# Interface edits in a nanobody designed against a DUF6471 protein

The starting design is a 120-residue nanobody (VHH) that cannot be placed reliably on its target, a DUF6471 domain-containing protein from Alphaproteobacteria. All structures and binding effects here are computed, with none measured experimentally.

Target sequence: MPERTDWEEKAKGILRSEMARHSVTYAQLVEKLAKKGIEDNERNLRNKVSRGKFTAGFLLQCLSALGCTSLQLE

Starting binder: QVQLQESGGGLVQAGGSLRLSCAASGSIDSNYAMGWYRQAPGKEREQVAGIFVGGYAYYADSVKGRFTISRDNDTVYLQMNSLKPEDTAVYYCAAGDQDSGSDPFEFDYWGQGTQVTVSS

Modelled complex:
Amino acid sequence: MPERTDWEEKAKGILRSEMARHSVTYAQLVEKLAKKGIEDNERNLRNKVSRGKFTAGFLLQCLSALGCTSLQLE
Amino acid sequence: QVQLQESGGGLVQAGGSLRLSCAASGSIDSNYAMGWYRQAPGKEREQVAGIFVGGYAYYADSVKGRFTISRDNDTVYLQMNSLKPEDTAVYYCAAGDQDSGSDPFEFDYWGQGTQVTVSS
């Protein structure tokens, strides 16, 4: 069983690229999530994003916290 | 170690086009993100475009709709259309490992830069 599918790699890339576009570190993302009532810590956030196996709900929470309103998948 | 080599810079009139290329020498992992940055004299280096693992591309607002980033294996390209004098800068290629757990804008490798000059 593969550790990560191509789709999970894409999801990881989307989140990391949006962080880069907004110049947001993992520490800052933790703060932004906390303001939306979503508790996490920097270590767990790094691990979850790095593994690429986060839920679609988690992805949406992060994108919302970054201020992302649209994604271009193609 | 990875070495990045930019090419395709030059002098062009406003409204014109240029295509930048950046080739990586040595083996670059499929997990590397690649991108373009630029720095005009007296200004801070700024992000222009990036292409991350999974092929997702992003652009600075100032170039969106005019510039297109693409990647073919270990080579990244930047197609620059409808160029303006304010696009004049040294353009740098960058690459970074996306599996290290580092912050996304922390690139490990940088090219030497290629000059783009847009005359009015």

Residues are numbered sequentially along each chain, without an antibody numbering scheme. Each round edits the binder and is compared with the parent sequence, the best design up to that point.

## Round 1: G101E

The G101E variant is predicted to bind about as tightly as the parent sequence. The edit adds an acidic side chain to CDR3, but neither version has a dependable pose from which to read contacts. Gly101 stays.

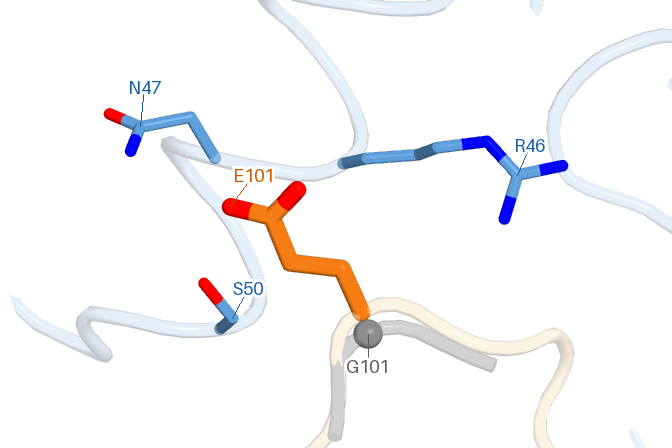
G101E with target Arg46, Asn47 and Ser50, showing the old residue in gray, the new in orange and the target in blue. In every panel, a dashed line is a polar contact in that particular model; only those that persist from model to model count as bonds in the text.

## Round 2: G54Y/Q98D/D103Q/P104K

The binder is modified through G54Y/Q98D/D103Q/P104K, and its predicted affinity falls. The set adds bulk to CDR2, rearranges charge in CDR3 and removes a proline. Placement remains uncertain, so contacts cannot explain the loss, and the edits are dropped.

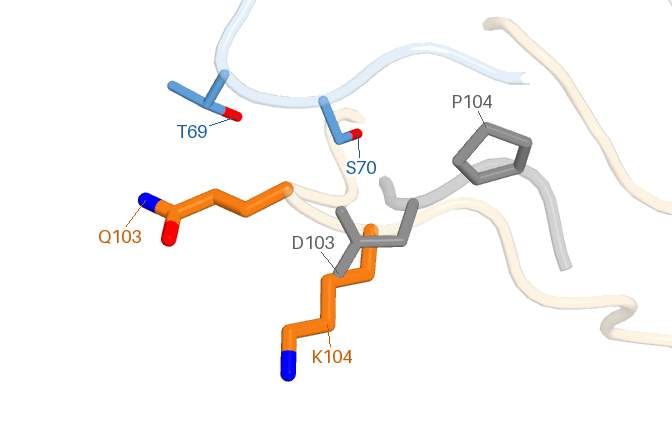
D103Q and P104K with target Thr69 and Ser70, the old binder overlaid on the new pose.

## Round 3: F52Y/V53S/Y58F/S102A

On this prediction, F52Y/V53S/Y58F/S102A would make binding stronger. A defined pose emerges, with CDR2 lying along a target helix. Binder Tyr52 rests on target Gly13, Arg16 and Ser17, binder Ser53 meets Glu9 and Lys12, and binder Phe58 lies against Arg21. In CDR3, the Ala102 backbone hydrogen-bonds to target Arg16. No single edit can be credited here, and all four enter the parent sequence.

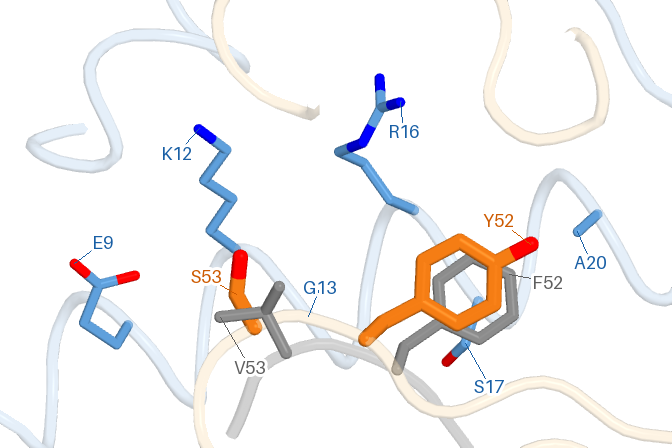
F52Y and V53S with target Glu9, Lys12, Gly13, Arg16, Ser17 and Ala20.

## Round 4: Y56M

With Y56M included, the binder is expected to outbind the parent sequence. In CDR2, Tyr56 touches target Gly13, Ile14 and Ser17 and hydrogen-bonds to the Gln72 backbone. Met56 keeps Gly13 and Ile14 and trades the others for Lys10 and Leu73, while binder Phe58 gains target Ala20. A flexible nonpolar chain probably fits this patch well enough to outweigh the lost hydrogen bond. The edit is kept.

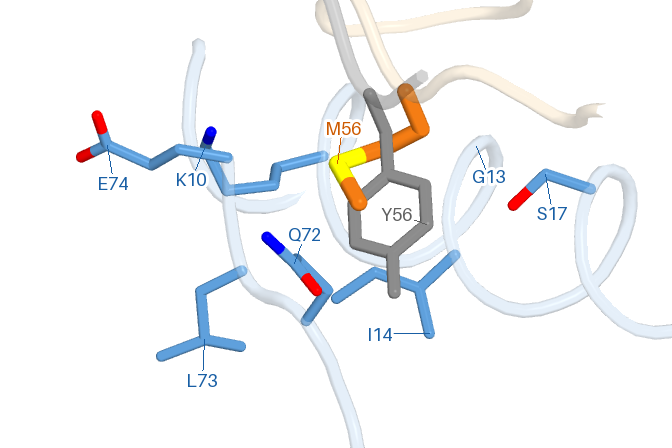
Y56M with target Lys10, Gly13, Ile14, Ser17, Gln72 and Leu73.

## Round 5: M56L

Carrying M56L, the binder is impaired in modelled binding. Leu56 still meets target Lys10, Gly13 and Ile14 but loses Leu73. Both side chains are hydrophobic, which suggests that the longer, unbranched shape of methionine matters. Met56 stays.

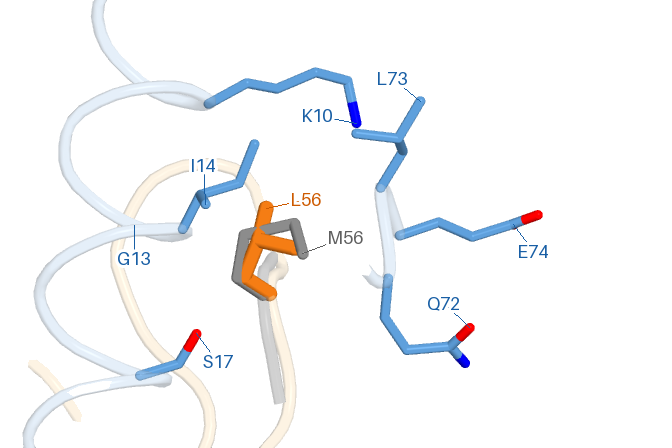
M56L with target Lys10, Gly13, Ile14 and Leu73.

## Round 6: G101E

In the presence of G101E, now on the current parent sequence, predicted binding appears diminished. Glu101 preserves the backbone hydrogen bond to target Arg46, lies against Arg46 and Asn47, and hydrogen-bonds to Asn47. Elsewhere, however, binder Asn31 and Ser53 lose their hydrogen bonds to target Arg4 and Glu9, respectively, and binder Phe58 leaves Ala20. Accommodating glutamate may shift the whole binder, a cost not evident before it had a defined pose. The edit is discarded.

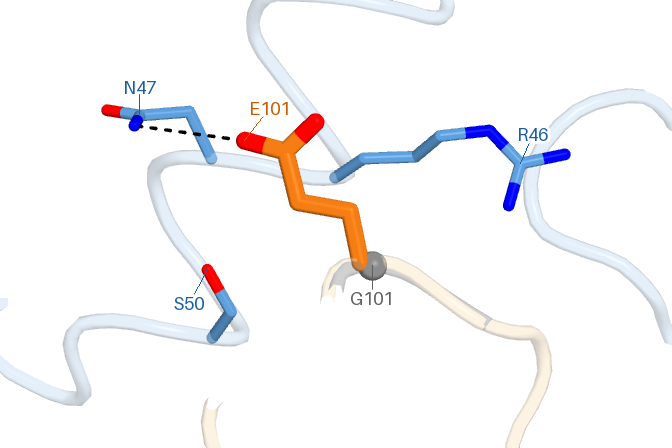
G101E with target Arg46, Asn47 and Ser50.

## Round 7: Y59Q

The Y59Q variant is predicted to bind more tightly than the parent sequence. Neither the aromatic tyrosine nor the smaller, polar glutamine touches the target consistently from this CDR2 position, so contacts do not explain the gain. Gln59 is carried forward.

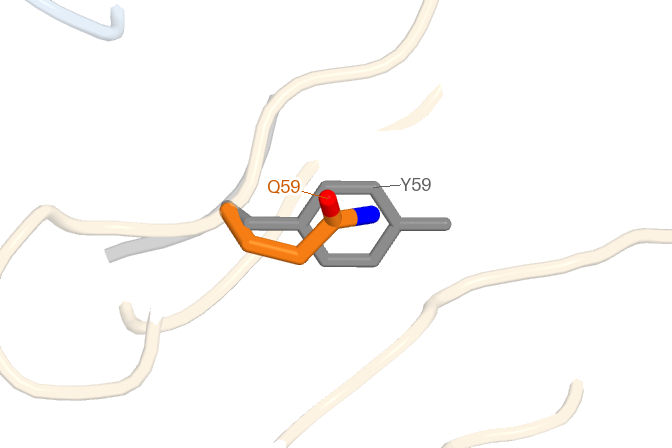
Y59Q, with no target residue near enough to draw.

## Round 8: G54A

The binder is modified through G54A, and its computed affinity holds steady. In CDR2, Gly54 only grazes target Glu9 and Lys10, whereas alanine settles against both. There seems to be room for a methyl group but little benefit, and Gly54 remains.

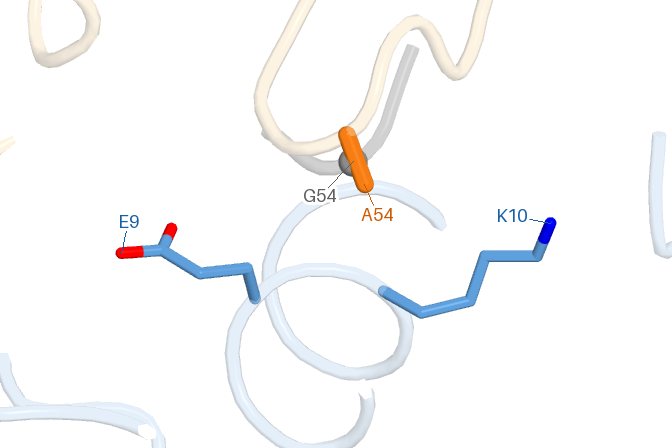
G54A with target Glu9 and Lys10.

## Round 9: M56F/D99Q/A102Y/P104T

On this prediction, M56F/D99Q/A102Y/P104T would make binding far weaker. The binder no longer has a reliable pose. The edits remove the charge behind Asp99's salt bridge to target Lys12 and replace Pro104, which sits on target Arg16, Met19 and Ala20. They also put aromatic rings at binder contact positions 56 and 102. Any of these could contribute, and none is kept.

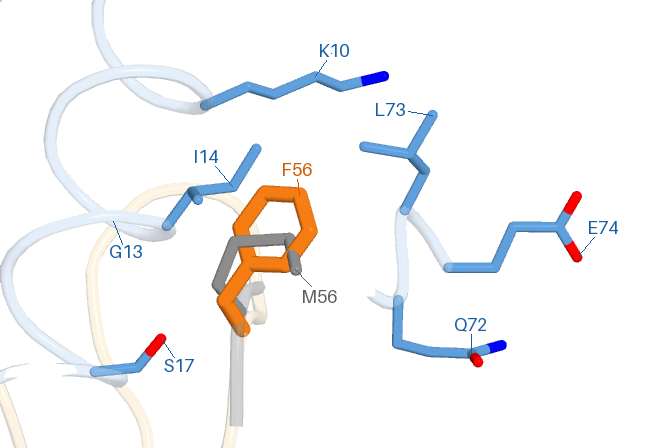
M56F with target Lys10, Gly13, Ile14 and Leu73.

## Round 10: S53L

With S53L included, the binder is expected to track the parent sequence closely. Leucine contacts target Glu9 and Lys12, as serine does, so the position apparently tolerates a larger nonpolar group without rewarding it. Ser53 stays.

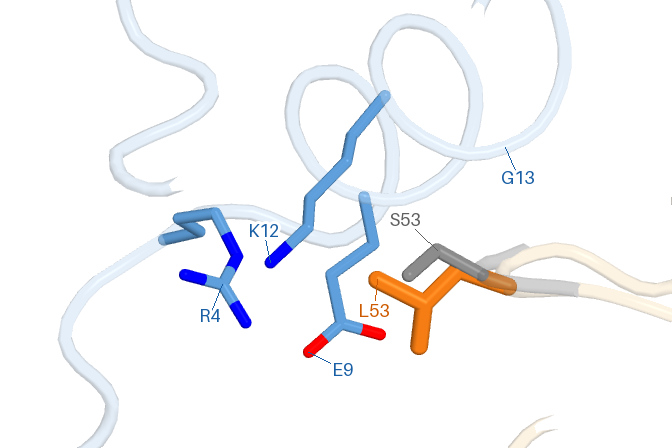
S53L with target Arg4, Glu9, Lys12 and Gly13.

## Round 11: S53V/M56Y/F58Y/A102D

Carrying S53V/M56Y/F58Y/A102D, the binder is greatly impaired in predicted binding. Its placement becomes uncertain. Three edits return helix-facing CDR2 residues to their starting identities, and the fourth adds a charge where the binder backbone meets target Arg16. Undoing Y56M plausibly accounts for some of the loss, but the effects are not separated. The set is rejected.

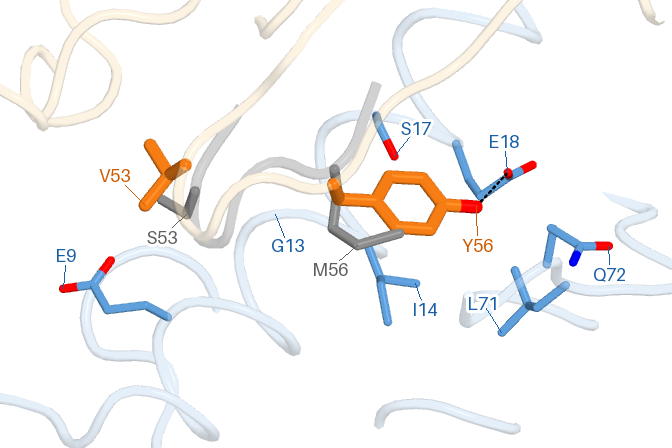
M56Y and S53V with target Glu9, Gly13, Ile14, Ser17 and Gln72.

## Round 12: G54P/D99E

In the presence of G54P/D99E, modelled binding appears sharply diminished. Binder Glu99 retains the salt bridge to target Lys12. Pro54 loses glycine's light contact with target Glu9 and Lys10, and neighbouring Ser53 no longer rests on Glu9 and Lys12. Proline's restricted backbone may distort CDR2, although the longer acid in CDR3 could also contribute. Neither edit is kept.

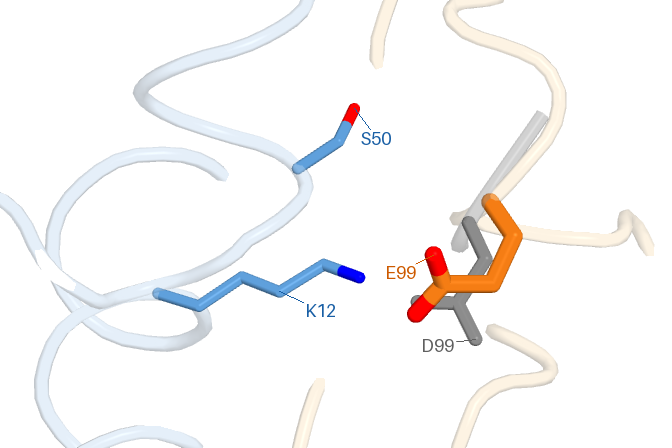
D99E with target Lys12 and Ser50.

## Round 13: S53Q/G54W/M56Y/A102I

The S53Q/G54W/M56Y/A102I variant is predicted to bind far less tightly than the parent sequence. Binder Trp54 covers target Asp6, Glu9 and Lys10, binder Phe105 gains Ala20, and binder Ile102 keeps the backbone bond to Arg16. However, Gln53 only brushes target Glu9 and loses Lys12, while Tyr56 lacks methionine's contacts with target Gly13 and Leu73. The combined bulk may keep CDR2 from seating closely. The parent sequence stands.

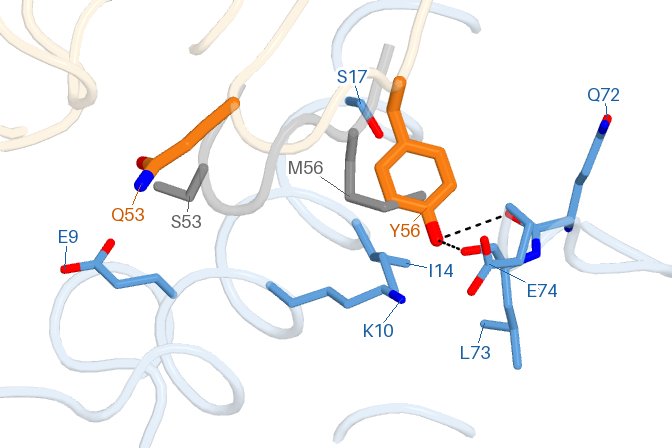
M56Y and S53Q with target Glu9, Lys10, Ile14 and Leu73.

## Round 14: N31S/F105M

The binder is modified through N31S/F105M, and its predicted affinity rises. In CDR1, Ser31 gives up asparagine's marginal contact with target Glu9. In CDR3, Met105 keeps phenylalanine's contacts with target Ser23 and Val24 but loses Thr25. Binder Ser53 meanwhile exchanges packing against target Glu9 for a hydrogen bond to its backbone. The smaller side chains may let the loops settle better, though neither edit is tested alone. Both are carried forward.

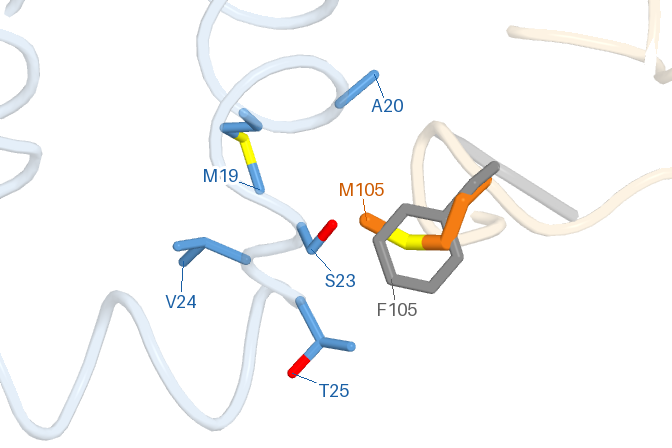
F105M with target Met19, Ala20, Ser23, Val24 and Thr25.

## Round 15: S100T

On this prediction, S100T would leave binding about the same. In CDR3, Ser100 has no persistent partner, and threonine only just reaches target Ser50, probably too lightly to matter. Ser100 stays.

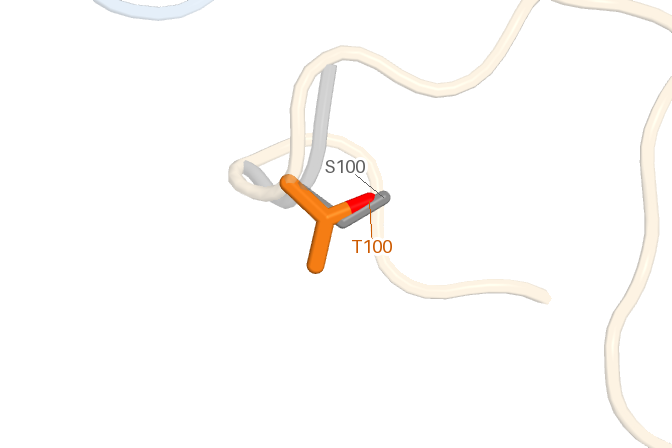
S100T, with no target residue near enough to draw.

## Round 16: F58Y

With F58Y included, the binder is expected to underperform the parent sequence. Both rings lie against target Ala20 and Arg21, so the contacts alone do not explain the difference. The added hydroxyl may shed water without gaining a hydrogen bond to the target. Phe58 is retained.

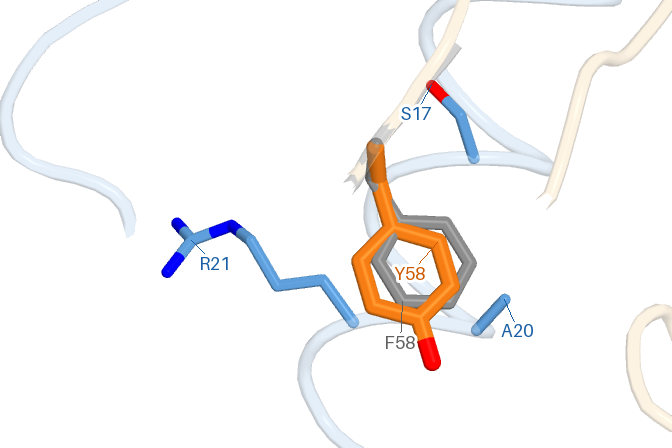
F58Y with target Ser17, Ala20 and Arg21.

## The final design and the target's preferences

The best design comes from round 14 and carries N31S/F52Y/V53S/Y56M/Y58F/Y59Q/S102A/F105M. It is predicted to bind far better than the starting design, with a confidently modelled interface.

Final binder: QVQLQESGGGLVQAGGSLRLSCAASGSIDSSYAMGWYRQAPGKEREQVAGIYSGGMAFQADSVKGRFTISRDNDTVYLQMNSLKPEDTAVYYCAAGDQDSGADPMEFDYWGQGTQVTVSS

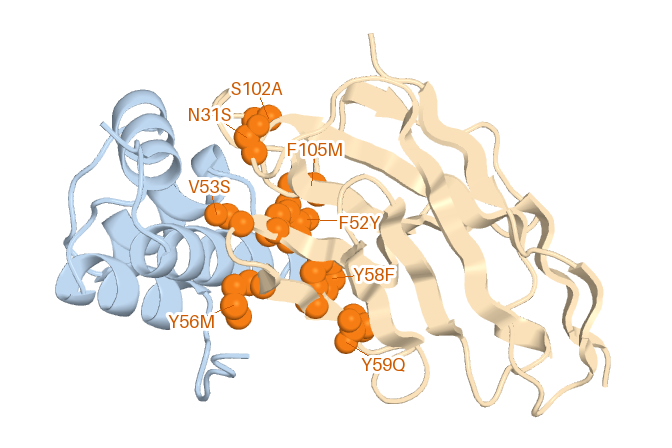
The final complex, with the target in pale blue, the binder in pale orange and side chains that differ from the start as orange spheres.

The predictions favor a CDR2 that fits closely along the target helix from Glu9 to Arg21. The clearest preferences are methionine at binder position 56, reaching target Ile14 and Leu73, and phenylalanine at 58, against Ala20 and Arg21. Binder Tyr52 lies on target Ser17 and Ala20, and binder Ser53 hydrogen-bonds to Glu9, although leucine is tolerated there. Position 54 accepts glycine or alanine, and glutamine is preferred to tyrosine at 59 despite making no steady contact.

CDR3 supplies most of the polar interactions, though its side chains are mostly not tested singly. Its acids form salt bridges, Asp99 with target Arg4 and Lys12 despite nearby Glu3, and Asp103 with target Arg46. The backbones of binder Gln98, Gly101 and Ala102 hydrogen-bond to target Lys12, Arg46 and Arg16, respectively. Nonpolar Pro104 covers target Met19 and Ala20, and Met105 meets target Ser23 and Val24.

In this pose, the predictions disfavor leucine at binder position 56, tyrosine at 56 or 58, and glutamate at 101. They also disfavor the combinations that put proline or an aromatic ring at 54, enlarge Ala102 or replace Pro104. Overall, they favor preserving the fit of both loops over adding contacts at any one position.